Engineer: The target is FMN reductase from Burkholderiales: MALRIVGFSGNLARPSRTRTLVQAVLDTASARGLGQTAIFDLIDAGATFGQTSERAKAHPEVEAILDAIQKADALVVGTAVYKGAYTGLFKHLFDLFDMTALARKPVIVTATGAAPHHASVIDYHLRPLFLFFDCSVATRGLYALQPDFESPERLVPAFQARIDRTVDELAQMLQPARSAS

The starting binder is: SRELLEFLYSLDTREFNYLERGLADYARRHRVPLKNPAARESGGLSYDDMIRVMDEIMRRNGLSPEEFARRVVEALSKGSEEAMREFIRRLR

Analyst: All structures and binding outcomes here are computational predictions, not experimental measurements.

Engineer: Does binding get worse or better with the binder mutation p.Glu15Ala?

Analyst: Much worse, most likely. The binder's Glu15, in helix 2, has no stable contact with the target, yet the alanine variant cannot be placed reliably. The mutation removes a negative charge, but the contacts do not explain the loss.

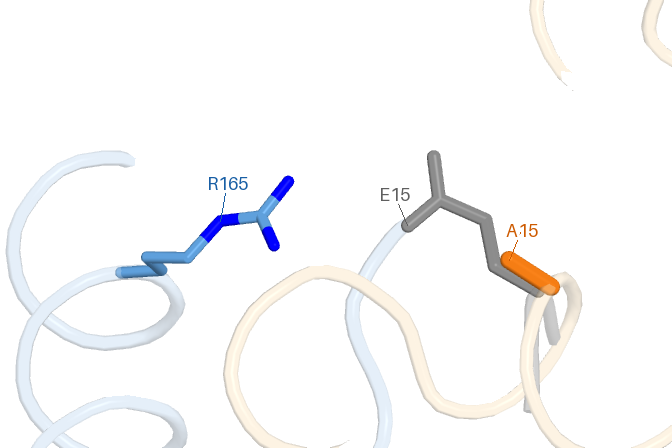
Binder mutation p.Glu15Ala is laid onto the parent pose near target Arg165, with the old side chain gray, the new one orange and the target's residues blue. The close-ups each come from a single predicted structure, whose polar contacts are dashed; the description keeps to bonds found in a majority of the models.

Engineer: What happens to binding in the p.Ser46Thr variant?

Analyst: It is predicted to go down. Ser46, in a binder loop, only grazes the target's Pro116, and threonine leaves the binding mode uncertain. Threonine keeps the hydroxyl but adds a methyl group close to the backbone, which this loop may accommodate poorly.

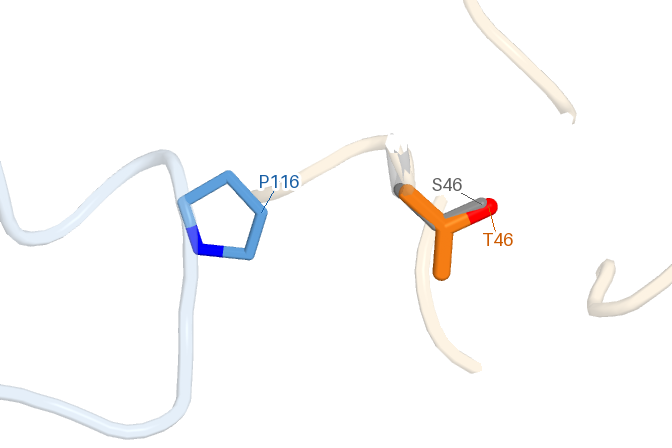
Binder mutation p.Ser46Thr is shown on the parent pose beside target Pro116.

Engineer: Does p.Leu45Met represent an improvement in binding?

Analyst: No, a predicted regression. Leu45, in the same binder loop, also brushes the target's Pro116. With methionine, no dependable arrangement emerges. A flexible, unbranched side chain might support the loop less well, though so light a contact explains little.

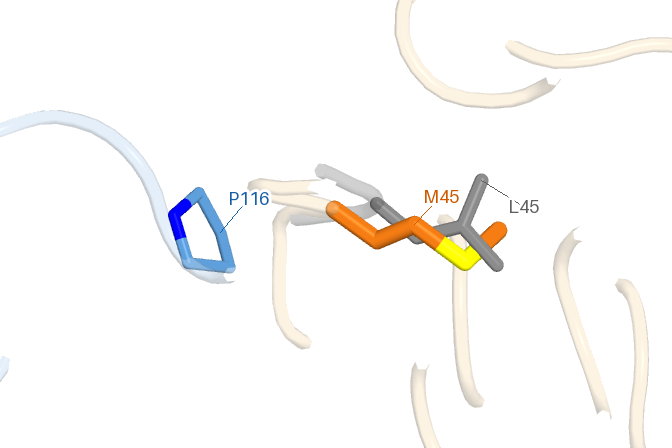
Binder mutation p.Leu45Met is shown on the parent pose beside target Pro116.

Engineer: Does p.Ser10Asn give better affinity than the parent sequence has?

Analyst: No, poorer predicted affinity. Ser10, at the end of binder helix 1, hydrogen-bonds through its backbone to the target's Arg165. Asparagine could in principle do the same, but the variant's placement is uncertain. Perhaps its larger side chain fits the helix end less comfortably.

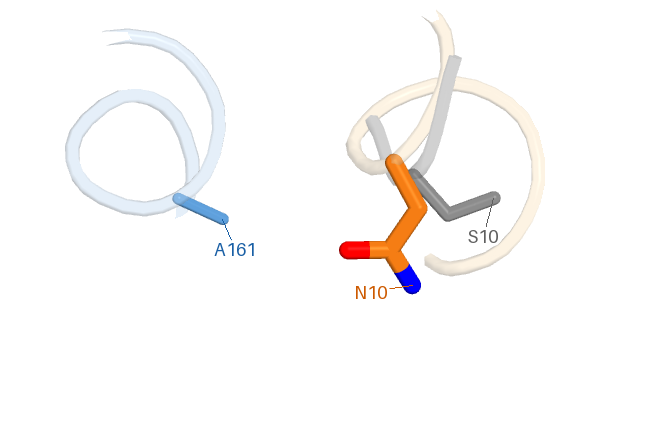
Binder mutation p.Ser10Asn is laid onto the parent pose near target Ala161.

Engineer: Would p.Arg14Asn compromise the binder's hold on the target?

Analyst: Yes, the hold is expected to weaken. Arg14, in binder helix 2, forms a salt bridge with the target's Asp123, despite lying near the target's positively charged Arg127. The variant has no convincing pose. Asparagine is short and neutral, so losing the bridge probably outweighs any relief from repulsion.

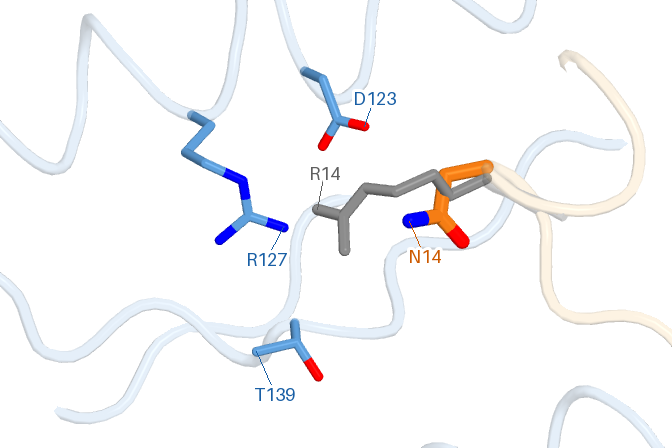
Binder mutation p.Arg14Asn is shown on the parent pose with target Asp123, Arg127 and Thr139.

Engineer: Relative to the parent sequence, is p.Tyr9Asp a tighter or a looser binder?

Analyst: Far looser, by prediction. Tyr9, in binder helix 1, hydrogen-bonds to the target's Asp148 and nestles against that residue, Ala158, Phe159 and Arg162. The variant cannot be positioned with confidence. Aspartate presumably gives up the ring's packing while bringing a negative charge toward the target's Asp148.

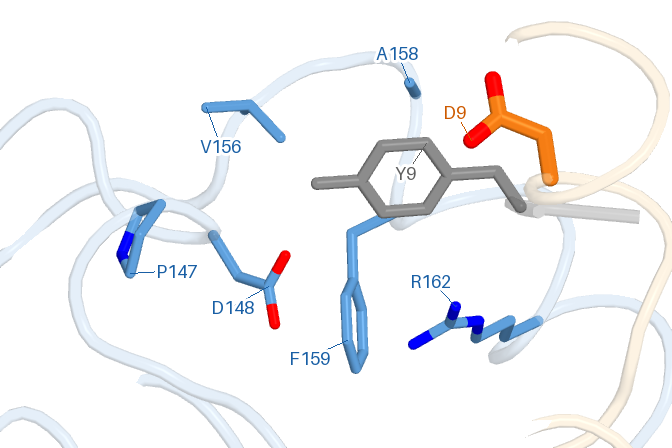
Binder mutation p.Tyr9Asp is laid onto the parent pose among target Asp148, Ala158, Phe159 and Arg162.

Engineer: Does binding get worse or better with p.Phe16Leu?

Analyst: Better, the prediction says, so this variant becomes the parent sequence. At this position in binder helix 2, phenylalanine and leucine both just skim the target's Arg162. The gain appears elsewhere, as the binder's Tyr9 now also rests against the target's Val156. A smaller hydrophobic side chain may let the neighboring helix settle more snugly.

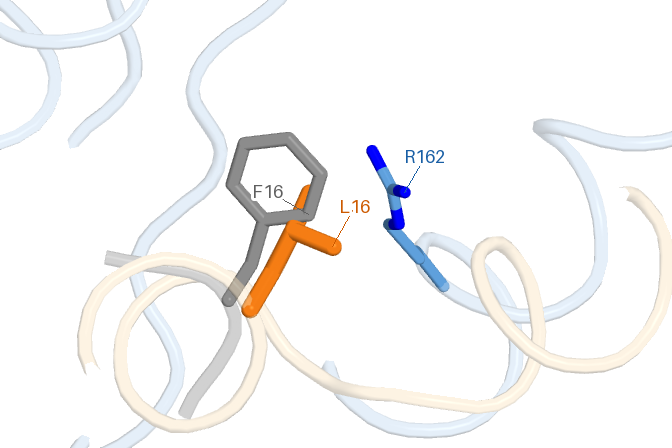
Binder mutation p.Phe16Leu is shown beside target Arg162.

Engineer: What happens to binding when p.Arg14Thr is added?

Analyst: It is expected to fall sharply. The binder's Arg14 still pairs with the target's Asp123 in the parent sequence, while the variant has no trustworthy pose. Threonine lacks arginine's reach and charge, and its branching near the backbone may also disfavor the helix.

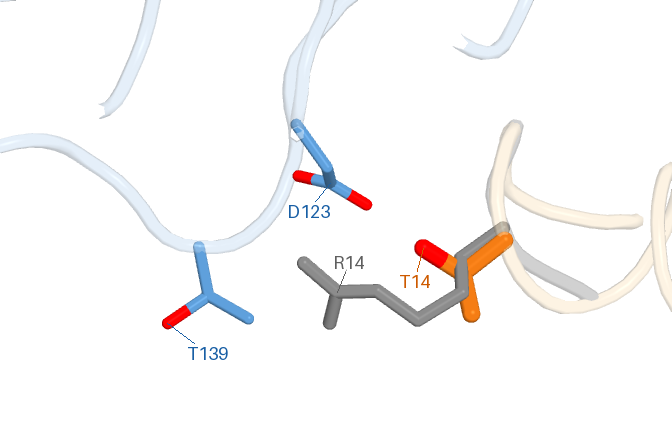
Binder mutation p.Arg14Thr is shown on the parent pose with target Asp123 and Thr139.

Engineer: Is p.Leu8Ile an improvement in binding?

Analyst: Yes, a predicted improvement, and it joins p.Phe16Leu in the parent sequence. Either residue in binder helix 1 makes a backbone hydrogen bond to the target's Arg162. Elsewhere, the binder's Asp12 gains packing against the target's Arg140 and a salt bridge with its Arg165. The binder's Tyr47 picks up contact with the target's Leu145 but loses a hydrogen bond to its Arg162. Isoleucine's shape may therefore help indirectly, by adjusting how the binder sits.

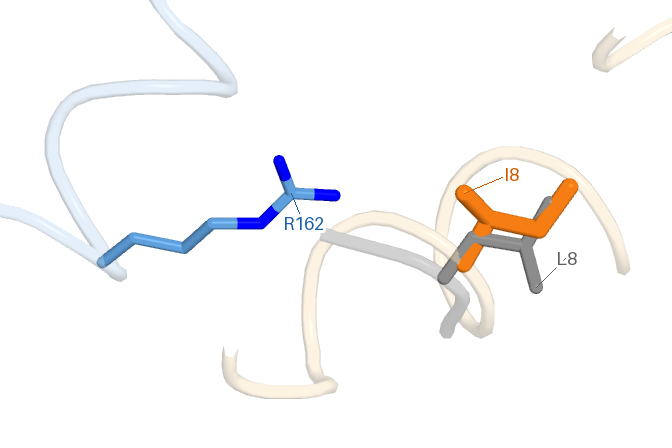
Binder mutation p.Leu8Ile is shown beside target Arg162.

Engineer: Does p.Tyr9His give better affinity than the parent sequence has?

Analyst: No, much poorer computed affinity. The binder's Tyr9 lies against the target's Asp148, Val156, Ala158, Phe159 and Arg162, and hydrogen-bonds to that aspartate. Histidine yields no clear binding mode. Although aromatic and able to hydrogen-bond, it is probably too short and polar to serve both roles here.

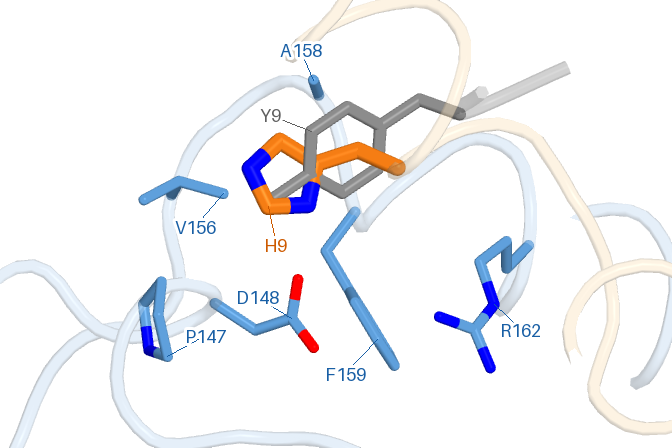
Binder mutation p.Tyr9His is shown among target Asp148, Val156, Ala158, Phe159 and Arg162.

Engineer: Would p.Arg14Met compromise the binder's hold?

Analyst: Yes, severely, as modelled. The binder's Arg14 bridges to the target's Asp123 and, in this parent sequence, hydrogen-bonds to the backbone of the target's Thr139. Methionine still leans against that aspartate but makes neither polar interaction. Together with asparagine and threonine, it suggests that length alone is insufficient and that charge and hydrogen bonding matter.

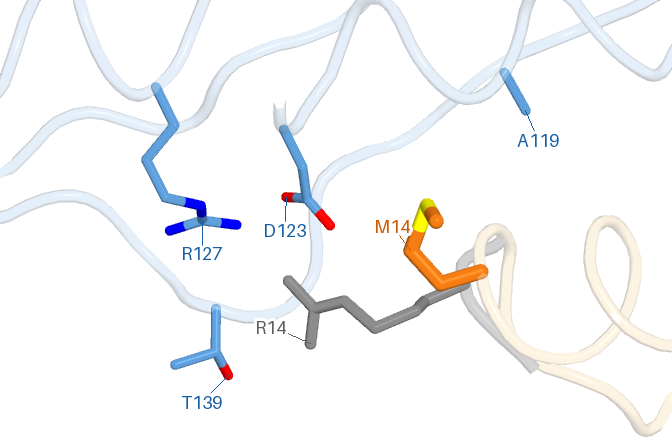
Binder mutation p.Arg14Met is shown with target Ala119, Asp123, Arg127 and Thr139.

Engineer: Is p.Thr13Glu tighter or looser than the parent sequence?

Analyst: Far looser, by prediction. Thr13, at the start of binder helix 2, hydrogen-bonds to the backbone of the target's Gly141 and Tyr143 and sits against that tyrosine. With glutamate the binder adopts a different pose, where the new residue hydrogen-bonds to the target's Thr18 and Thr112 and touches its Ala80. A long, charged side chain probably cannot fit so close to the target backbone at the original site.

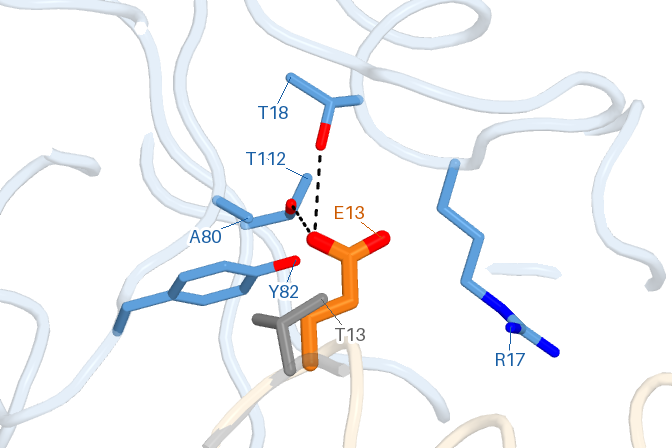
Binder mutation p.Thr13Glu is shown with the old binder laid onto the new pose, near target Thr18, Ala80 and Thr112.

Engineer: Does binding get worse or better with p.Thr13Ala?

Analyst: It is predicted to get much worse, and the binder's placement becomes unreliable. Alanine is small enough to fit but has no hydroxyl to offer the backbone of the target's Gly141 and Tyr143. Those hydrogen bonds appear to be an important anchor.

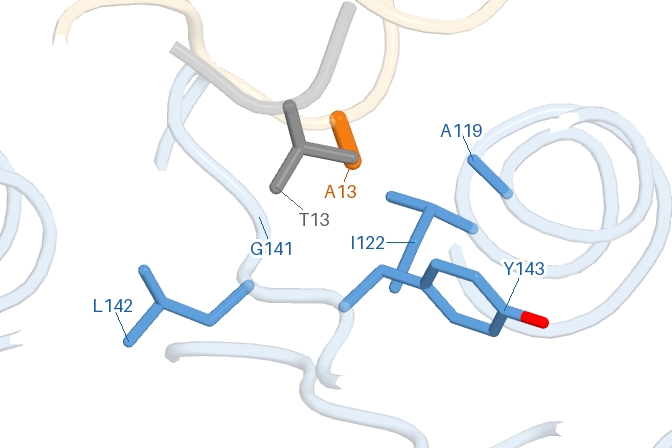
Binder mutation p.Thr13Ala is shown with target Gly141, Leu142 and Tyr143.

Engineer: What happens to binding with p.Thr13Gln?

Analyst: Computed binding drops steeply. Glutamine lies against the target's Ala119 and Tyr143 without reproducing threonine's hydrogen bonds, and the binder's Arg14 loses its bond to the target's Thr139. New hydrogen bonds, from the binder's Leu11 backbone to target Arg165 and from binder Tyr47 to target Arg162, apparently cannot compensate. This position seems to need its polar group on a short side chain.

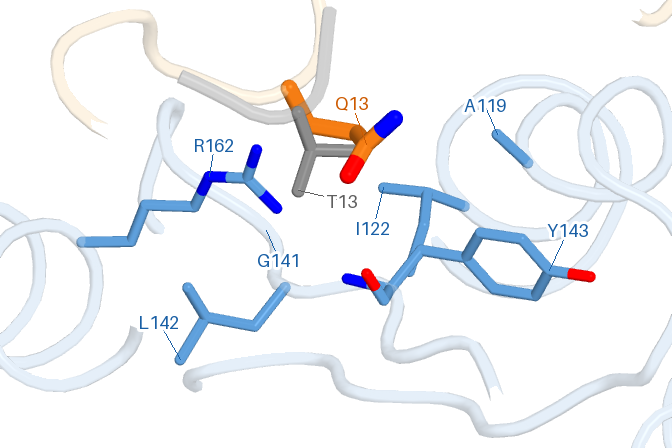
Binder mutation p.Thr13Gln is shown with target Ala119, Gly141, Tyr143 and Arg162.

Engineer: Does p.Arg40Ala represent an improvement in binding?

Analyst: Yes, a predicted improvement, and it is kept. Neither residue at this position in binder helix 3 makes lasting contact with the target. However, the binder's Glu20 gains a hydrogen bond to the target's His117, and the binder's Gly43 bonds to that histidine backbone to backbone. Alanine favors helices and removes bulk and charge, which may help this region approach the target.

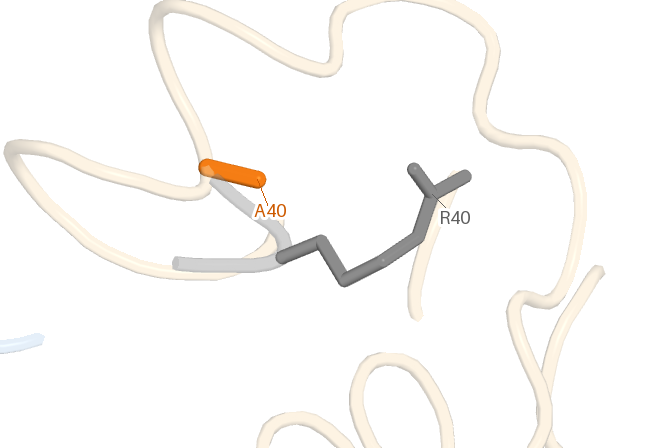
Binder mutation p.Arg40Ala is shown with the old binder laid onto the new pose and no target residue close enough to draw.

Engineer: Which design is best overall?

Analyst: The one carrying p.Leu8Ile, p.Phe16Leu and p.Arg40Ala, predicted to bind far better than the start: SRELLEFIYSLDTRELNYLERGLADYARRHRVPLKNPAAAESGGLSYDDMIRVMDEIMRRNGLSPEEFARRVVEALSKGSEEAMREFIRRLR

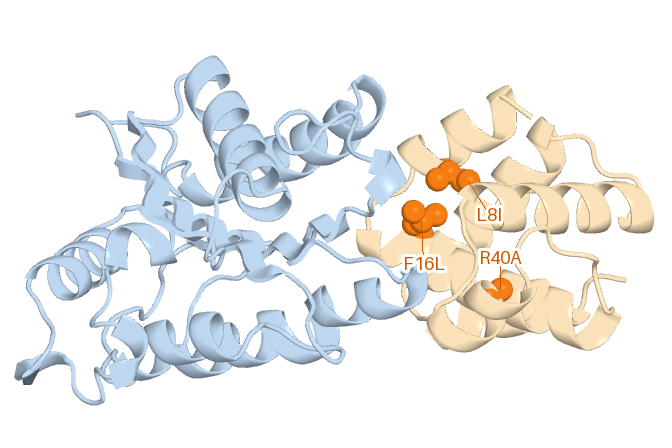
The final complex shows the target in pale blue and the binder in pale orange, with side chains that differ from the start as orange spheres.

Engineer: What does this target want from a binder?

Analyst: The predictions favor an interface built around the binder's Tyr9, Thr13 and Arg14. Position 9 suits a large aromatic ring with a hydroxyl, meeting the target's Asp148 and the surface around its Phe159. Position 13 suits a short, hydroxyl-bearing side chain for the target backbone at Gly141 and Tyr143. Position 14 suits a long, positive one for the target's Asp123.

Around these, the backbone of binder residues 8 to 11 engages the target's Arg162 and Arg165, and the binder's acidic Asp12 pairs with target Arg140 and Arg165. The binder's Glu20, Arg21 and Gly43 meet the target's His117, while binder Tyr47 covers target Leu145 and Asp148.

The favored mutations, to isoleucine at 8, leucine at 16 and alanine at 40, seem to work by improving other residues' contacts. The predictions argue against shrinking the binder's Tyr9, neutralizing its Arg14, or lengthening its Thr13 or removing that hydroxyl. They also favor keeping the binder's Ser10, Glu15, Leu45 and Ser46, so a side chain with little direct contact is not necessarily free to change.